Designing a minibinder against a Microviridae nonstructural protein

This site asks a binder to cover nonpolar side chains that lie among acidic and basic ones, so any surface laid over it must also accommodate charges of both signs. The target is a nonstructural protein from unclassified Microviridae, or possibly one domain of it, and the binder is a helical protein of 84 residues.

Target sequence: MKLMVFTVYDSAVGAHLQPFFSRSMGEAIRSFQDACNDPQTNFNKHSMDYTLFLLGTFDDAGGVFDTSPPERVSSALELIIKPDSPRTPAPWDADPKIKIGQR

Starting binder: QSLAALRRKKKNRRRAEKFVKMYGGDEDLIEMMQQMMARLKLMMKDNPPGSKEGKELRRLYKSSQEQFAAILEVIAEKRARENQ

In silico complex, binder last:
């Protein structure tokens, strides 16, 4: 099976964090997004500083890496989920007559 | 059209080909890109262009529009080849 190899680059430090594996780029992006939306993480607190990179693949059958120049995938800032401006009525919850169009 | 613009277009195309190959589903990739661009656009409303965050958001939005266009081209070409 080929696993994909990713890092997160911290531009404030000028270094990549420890690499990690994922089965697909979509899975890696979802994992990074979850971390970016955890308010206790540095990815959330300093979202302008962190960028996800793809480094290559690892074949676990042969024990072989196949790497390429780092490919930028997404910054933390691109993946932060912000509340809509006052027009997505999340709450509607509590007051059904308050309705505002989606942007 | 400058030499720098041509280099950026080639980089965007190579990156788009990698995304389409490696994301794990063309429709899921399209949806992720659409959601990301929609979020960036909403954040721009709350962050004026003169601010540090506002400038970065606008840069990312422009870049993501270019990337999404390249991704759609790659997917369309792939589907055309598969239909031959």
């Amino acid at each position: 099976m080929k696993l994909m190899v990713f890092t997160v680059y911290d531009s404030a430090v000028g270094a990549h964090l420890q690499p990690f594996f994922s089965r697909s780029m979509g899975e890696a992006i979802r994992s990074f997004q979850d971390a970016c939306n955890d308010p206790q993480t540095n990815f959330n607190k300093h979202s302008m500083d962190y960028t996800l990179f793809l480094l290559g693949t690892f074949d676990d059958a042969g024990g072989v890496f196949d790497t390429s120049p780092p490919e930028r995938v997404s910054s933390a800032l691109e993946l932060i989920i912000k509340p809509d401006s006052p027009r997505t009525p999340a709450p509607w919850d509590a007051d059904p007559k308050i309705k505002i169009g989606q942007r | 059209q400058s030499l720098a613009a041509l280099r950026r277009k080639k980089k965007n195309r190579r990156r788009a080909e990698k995304f389409v190959k490696m994301y794990g589903g063309d429709e899921d990739l399209i949806e992720m890109m659409q959601q990301m661009m929609a979020r960036l656009k909403l954040m721009m409303k709350d962050n004026p262009p003169g601010s540090k965050e506002g400038k970065e958001l606008r840069r990312l939005y422009k870049s993501s529009q270019e990337q999404f266009a390249a991704i759609l081209e790659v997917i369309a070409e792939k589907r055309a080849r598969e239909n031959q």

Nothing here is measured: structures and binding effects alike come from a predictive model. Each step alters the incumbent, the best design so far, and is judged against it.

Step 1. Is F19M predicted to be affinity-enhancing, affinity-reducing or affinity-neutral? Result: Affinity-reducing, by prediction. In the binder's first helix, Phe19 rests against target Met25 and Val73, whereas methionine reaches only Met25. The broad ring probably bridges them better than a flexible chain. Phe19 stays.

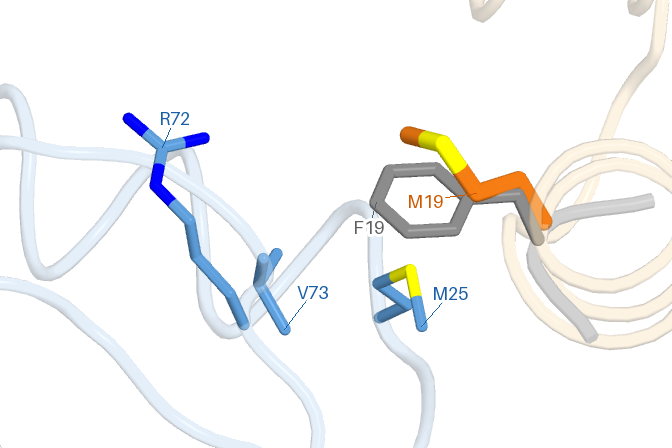
F19M beside target Met25, Arg72 and Val73, with the old side chain gray, the new one orange and target residues blue. In every panel, a dashed line is a polar contact in that particular model; the text counts only contacts that most of the models share.

Step 2. Would L40F/K45R strengthen the binder's modelled grip? Result: No, the predicted grip weakens greatly. In the incumbent's second helix, Leu40 lies against target Glu78, while Lys45 has no lasting partner on the target. The variant cannot be placed reliably and is dropped. Crowding by phenylalanine is plausible, but either change could be responsible.

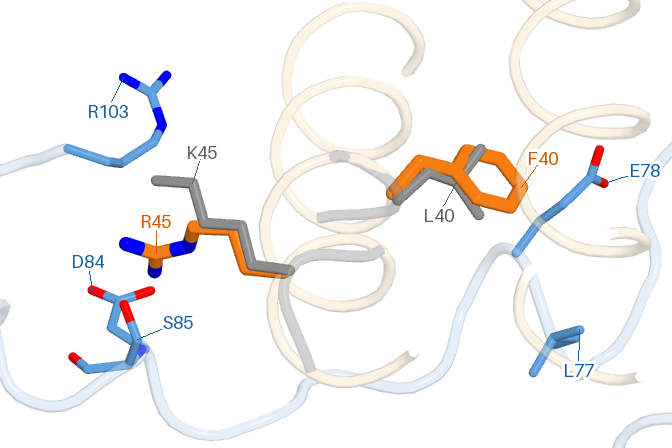
L40F/K45R overlaid on the earlier design's pose, with target residues including Leu77 and Glu78.

Step 3. What is M36N likely to do to predicted binding? Result: Likely diminish it sharply. Met36, in the binder's second helix, leans on target Glu78; asparagine only grazes Glu78 and Leu79. The shorter, polar side chain seems unable to fill this space, and Met36 remains.

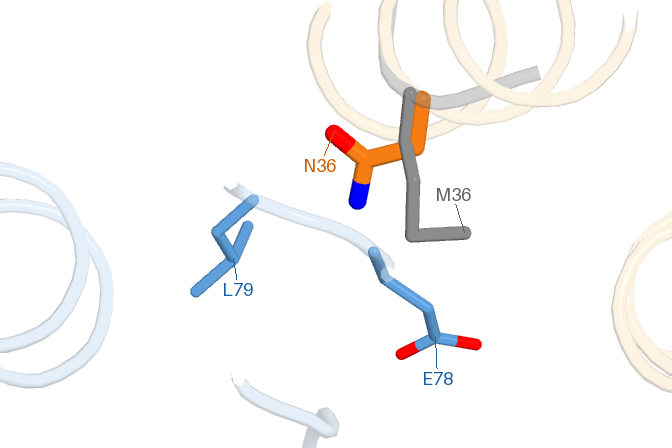
M36N with target Glu78 and Leu79.

Step 4. Which describes the predicted effect of R15N: affinity-enhancing, affinity-reducing or affinity-neutral? Result: Strongly affinity-reducing in the model. From the binder's first helix, Arg15 lies along target Glu71, forms a salt bridge with it, and hydrogen-bonds to the backbone of target Arg72 and Val73. Asparagine lacks the reach and charge that presumably sustain this network, though the variant's placement is too uncertain to inspect. Arg15 stays.

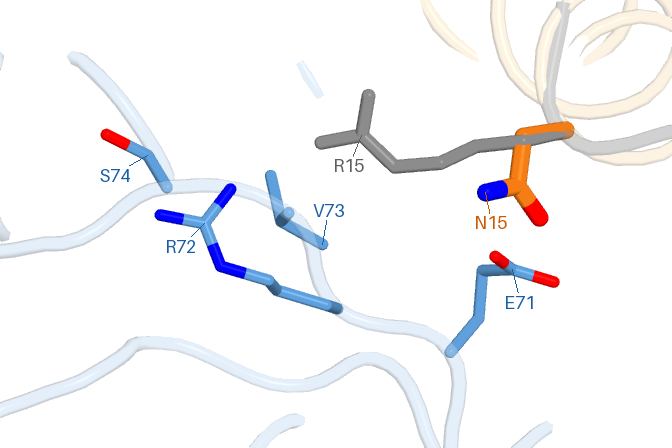
R15N overlaid on the earlier design's pose, near target Glu71, Arg72 and Val73.

Step 5. Would Q67E tighten the predicted hold on the target? Result: Yes, it strengthens modelled binding, and Q67E is carried forward. Neither side chain at this position in the binder's third helix touches the target consistently, so direct contacts do not explain the gain. Longer-range attraction to target Arg72 is one possibility.

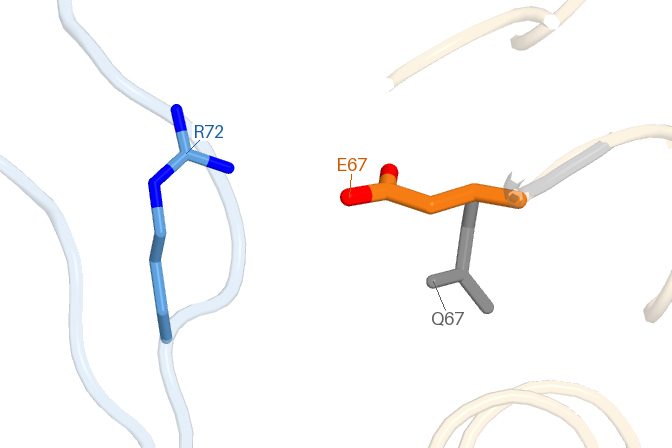
Q67E with target Arg72.

Step 6. How is R39K likely to affect computed binding? Result: It is expected to diminish it greatly, so Arg39 stays. From the binder's second helix, both side chains meet target Ile81, and binder Met22 even gains contact with target Leu54. These contacts leave the loss unexplained, but positive charge alone appears insufficient here.

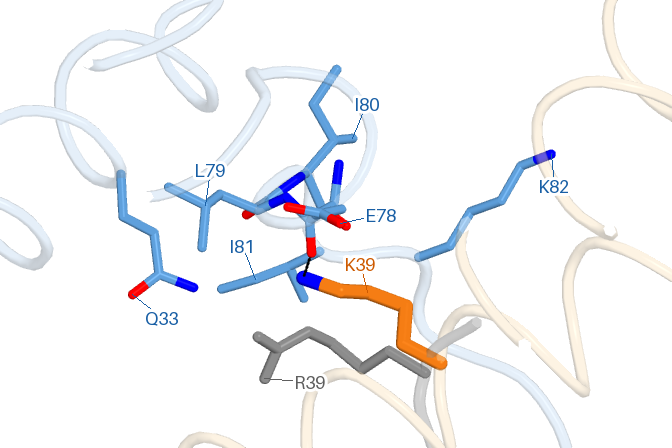
R39K among target Gln33, Leu79, Ile81 and their neighbours.

Step 7. Should M32W be categorised as enhancing, reducing or neutral for predicted affinity? Result: About neutral in the model. Met32, in the binder's second helix, skims target Ile29, while tryptophan settles against Ile29, Ser74 and Leu79. The larger ring fits without evident benefit, and the incumbent stands.

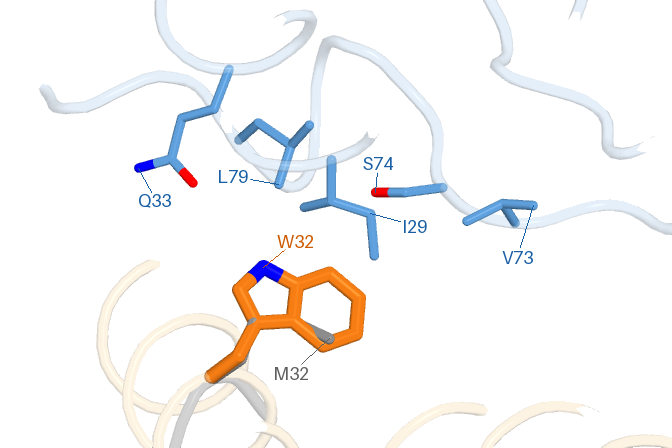
M32W near target Ile29, Ser74 and Leu79.

Step 8. Would L57A strengthen how the binder is predicted to grip the target? Result: Yes, computed binding strengthens, and L57A joins the incumbent. Leu57, in the binder's third helix, presses on target Leu77, which alanine hardly reaches. However, binder Met36 now meets target Leu79, and binder Met43 meets target Leu77. Removing bulk may let the second helix sit closer.

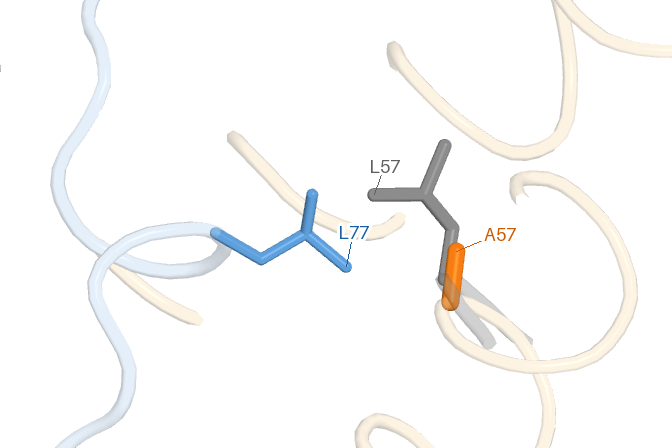
L57A with target Leu77.

Step 9. What is K62I likely to do to modelled binding? Result: Likely nothing much. Neither lysine nor isoleucine engages the target steadily from this position in the binder's third helix, which may be why such different chemistry is tolerated. Lys62 is retained.

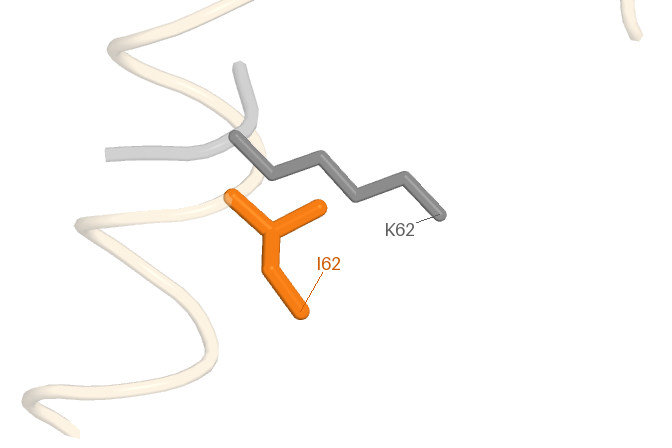
K62I, with no target residue close enough to be drawn.

Step 10. Is M33K/M36K expected to enhance affinity, reduce it or leave it unchanged? Result: Predicted affinity falls steeply, and the pair is dropped. In the binder's second helix, position 33 has no regular target partner before or after. Lys36 forms a salt bridge with target Glu78 but loses methionine's contact with target Leu79. Binder Arg14 gains a salt bridge to target Glu71, while binder Arg15 loses its hydrogen bond to the target's Val73 backbone. The new charge pairs apparently fail to compensate, although neither change is isolated.

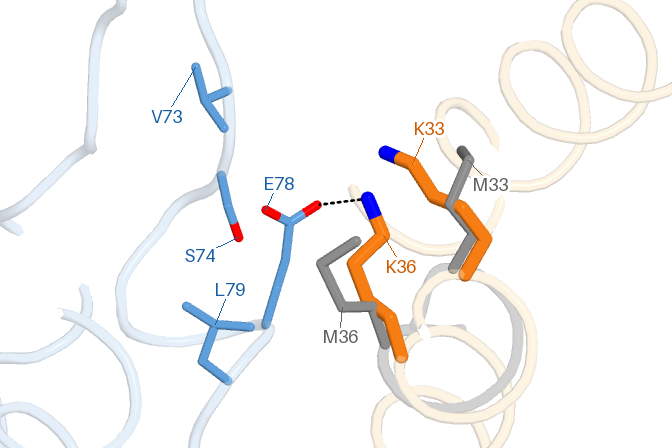
M33K/M36K with target Val73, Ser74, Glu78 and Leu79.

Step 11. Would R15F/M36K give a firmer modelled grip? Result: No, the predicted grip is far weaker, and the incumbent stands. Binder Phe15 still touches target Glu71 but cannot supply arginine's salt bridge or backbone hydrogen bonds. Binder Lys36 again trades contact with target Leu79 for a salt bridge to Glu78. Either change may contribute to the loss.

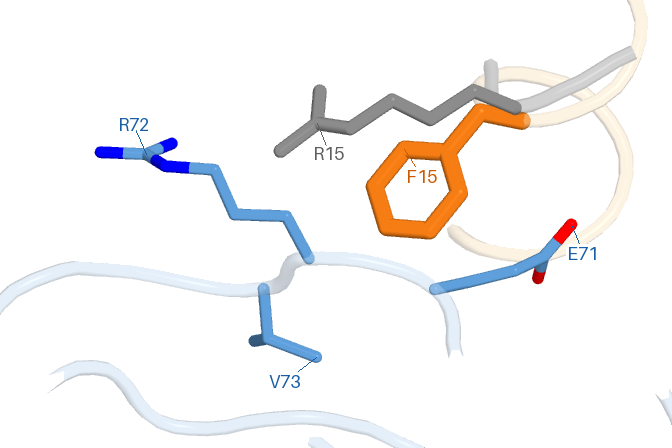
R15F with target Glu71, Arg72 and Val73.

Step 12. What is the likely effect of D46E/E53K on predicted binding? Result: Likely little or none, and neither change is kept. In the binder's second helix, Asp46 has a salt bridge to target Lys82 that the longer glutamate does not maintain. In the third, Lys53 preserves contact with target Met48 and adds Leu77. The effects may cancel, or both may be small.

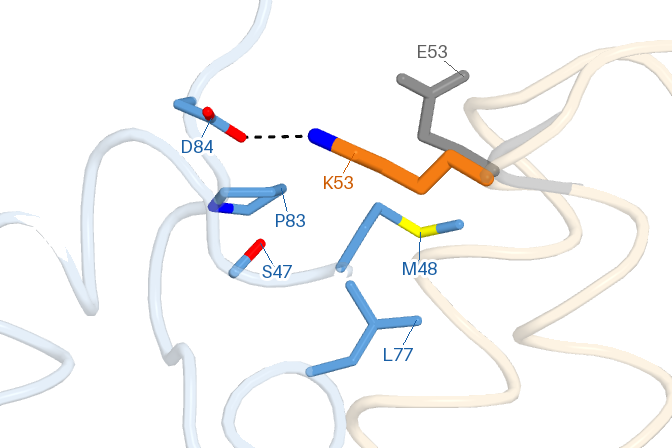
E53K with target residues including Met48 and Leu77.

Step 13. Does the prediction class E53A as affinity-enhancing, affinity-reducing or affinity-neutral? Result: Roughly affinity-neutral, as computed. Binder Glu53 rests on target Met48, while alanine merely brushes it, suggesting that glutamate contributes little overall beside this nonpolar residue. The incumbent is unchanged.

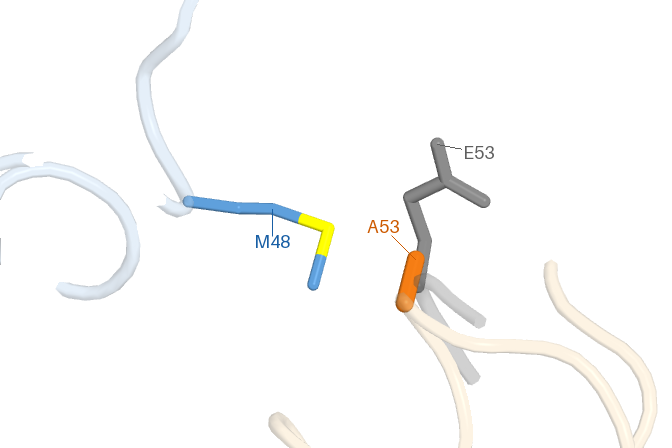
E53A with target Met48.

Step 14. Would F19L strengthen the computed grip? Result: No, it is predicted to weaken it severely. The incumbent's Phe19 spans target Met25 and Val73, but the leucine variant yields no trustworthy arrangement with the target. Nonpolar character without the ring's size and shape seems inadequate, and Phe19 stays.

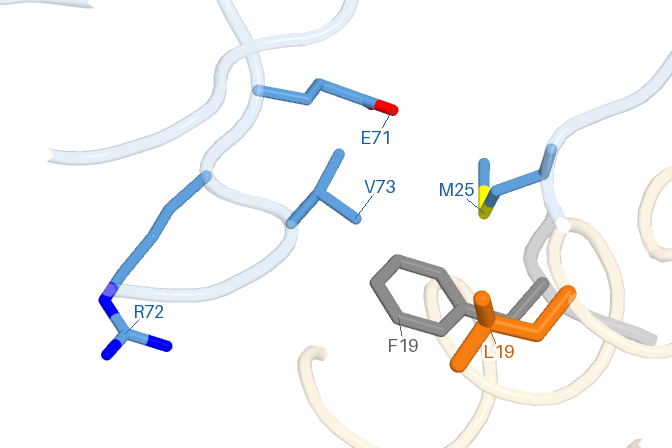
F19L with target Met25, Glu71, Arg72 and Val73.

Step 15. What is R15W likely to do to binding in the model? Result: Likely diminish it greatly. Binder Trp15 lies against target Glu71 without arginine's salt bridge or backbone hydrogen bonds, and binder Lys18 loses contact with target Leu54. Bulk appears to be no substitute for those polar links, so Arg15 remains.

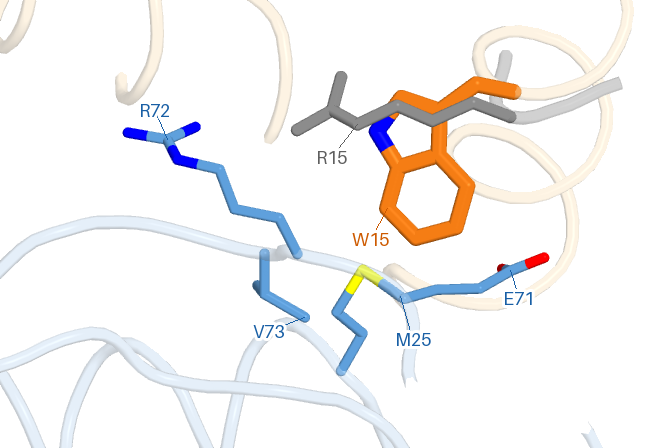
R15W beside target Met25, Glu71, Arg72 and Val73.

Step 16. Which predicted category fits F19Q: affinity-enhancing, affinity-reducing or affinity-neutral? Result: Markedly affinity-reducing in the model, so it is discarded. Binder Gln19 keeps contact with target Met25 but loses Val73. Binder Arg15 also loses its contact and salt bridge with target Glu71, and its hydrogen bond to the Val73 backbone. The phenylalanine ring may therefore help position the arginine one helical turn away.

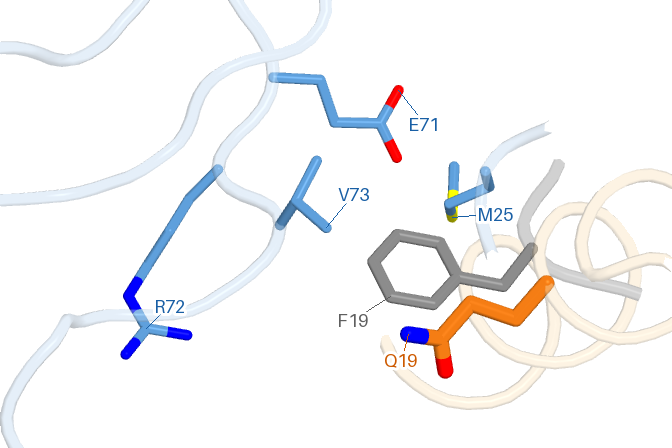
F19Q near target Met25, Glu71, Arg72 and Val73.

Step 17. Would M43Q/E53I improve the predicted grip? Result: Yes, modelled binding strengthens, and both changes enter the incumbent. In the binder's second helix, Gln43 meets target Leu77 as methionine does. Binder Ile53 keeps contact with target Met48 and adds Leu77. Isoleucine plausibly suits this nonpolar patch better than glutamate, but neither change can be credited separately.

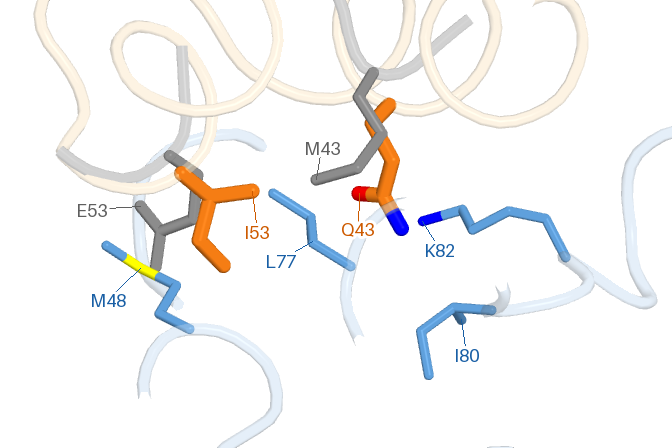
M43Q/E53I with target Met48, Leu77, Ile80 and Lys82.

Step 18. How is R15M/L60M likely to alter predicted binding? Result: Likely diminish it, so the incumbent stands. Binder Met15 touches target Glu71 but gives up arginine's backbone hydrogen bonds. In the third helix, Met60 retains leucine's contact with target Leu77 and adds Glu78, which binder Arg39 also reaches. Binder Glu67 loses the salt bridge it now makes to target Arg72 in the incumbent. The polar losses may outweigh the added contact, though each change's share is unknown.

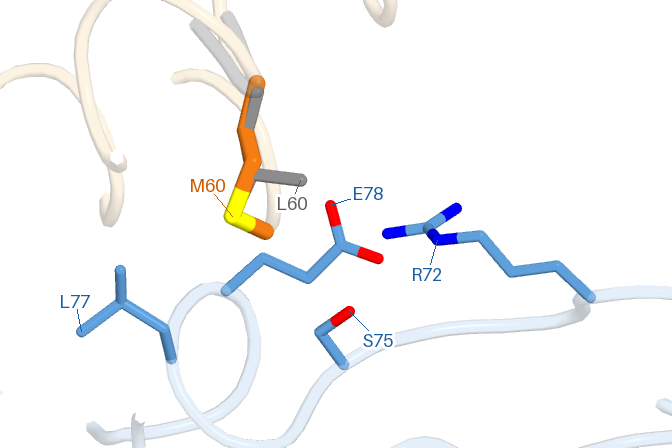
L60M with target Arg72, Ser75, Leu77 and Glu78.

The best design overall is the one from step 17, carrying M43Q/E53I/L57A/Q67E. It is predicted to bind far better than the starting binder, and its interface is modelled with confidence.

Final binder: QSLAALRRKKKNRRRAEKFVKMYGGDEDLIEMMQQMMARLKLQMKDNPPGSKIGKEARRLYKSSQEEFAAILEVIAEKRARENQ

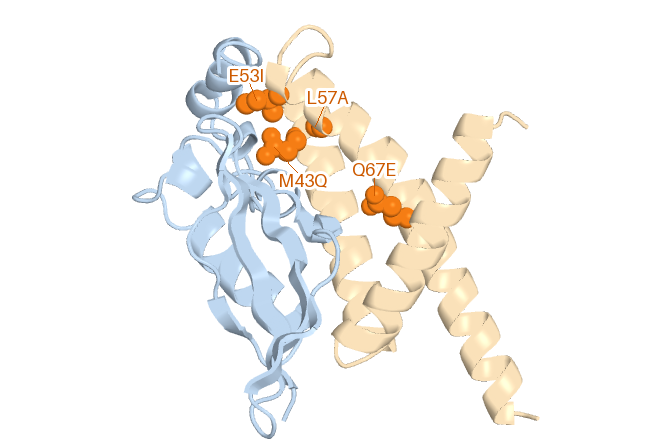
The final complex, with the target pale blue, the binder pale orange and side chains that differ from the start as orange spheres.

Against this target, the predictions favour a first helix with arginine at position 15, hydrogen-bonded to the target strand at Arg72 and Val73, and phenylalanine at 19, spanning target Met25 and Val73. Every variant replacing either fares worse. Binder Lys18, Met22 and Tyr23 extend this surface, though their importance is untested.

In the binder's second helix, the predictions favour a long, nonpolar methionine at 36 against target Glu78 and Leu79. They also favour arginine at 39, which in the final model hydrogen-bonds to target Gln33 and lies against Leu79 and Ile81. In the third helix, they prefer a small residue at 57 beside target Leu77, isoleucine at 53 when accompanied by binder Gln43, and glutamate at 67 near target Arg72.

They disfavour asparagine at binder position 36, lysine at 39, the pairs containing M36K, and L40F/K45R. Extra contact or a new salt bridge does not by itself promise better predicted binding, especially when the existing hydrogen bonds to the target's backbone are disturbed.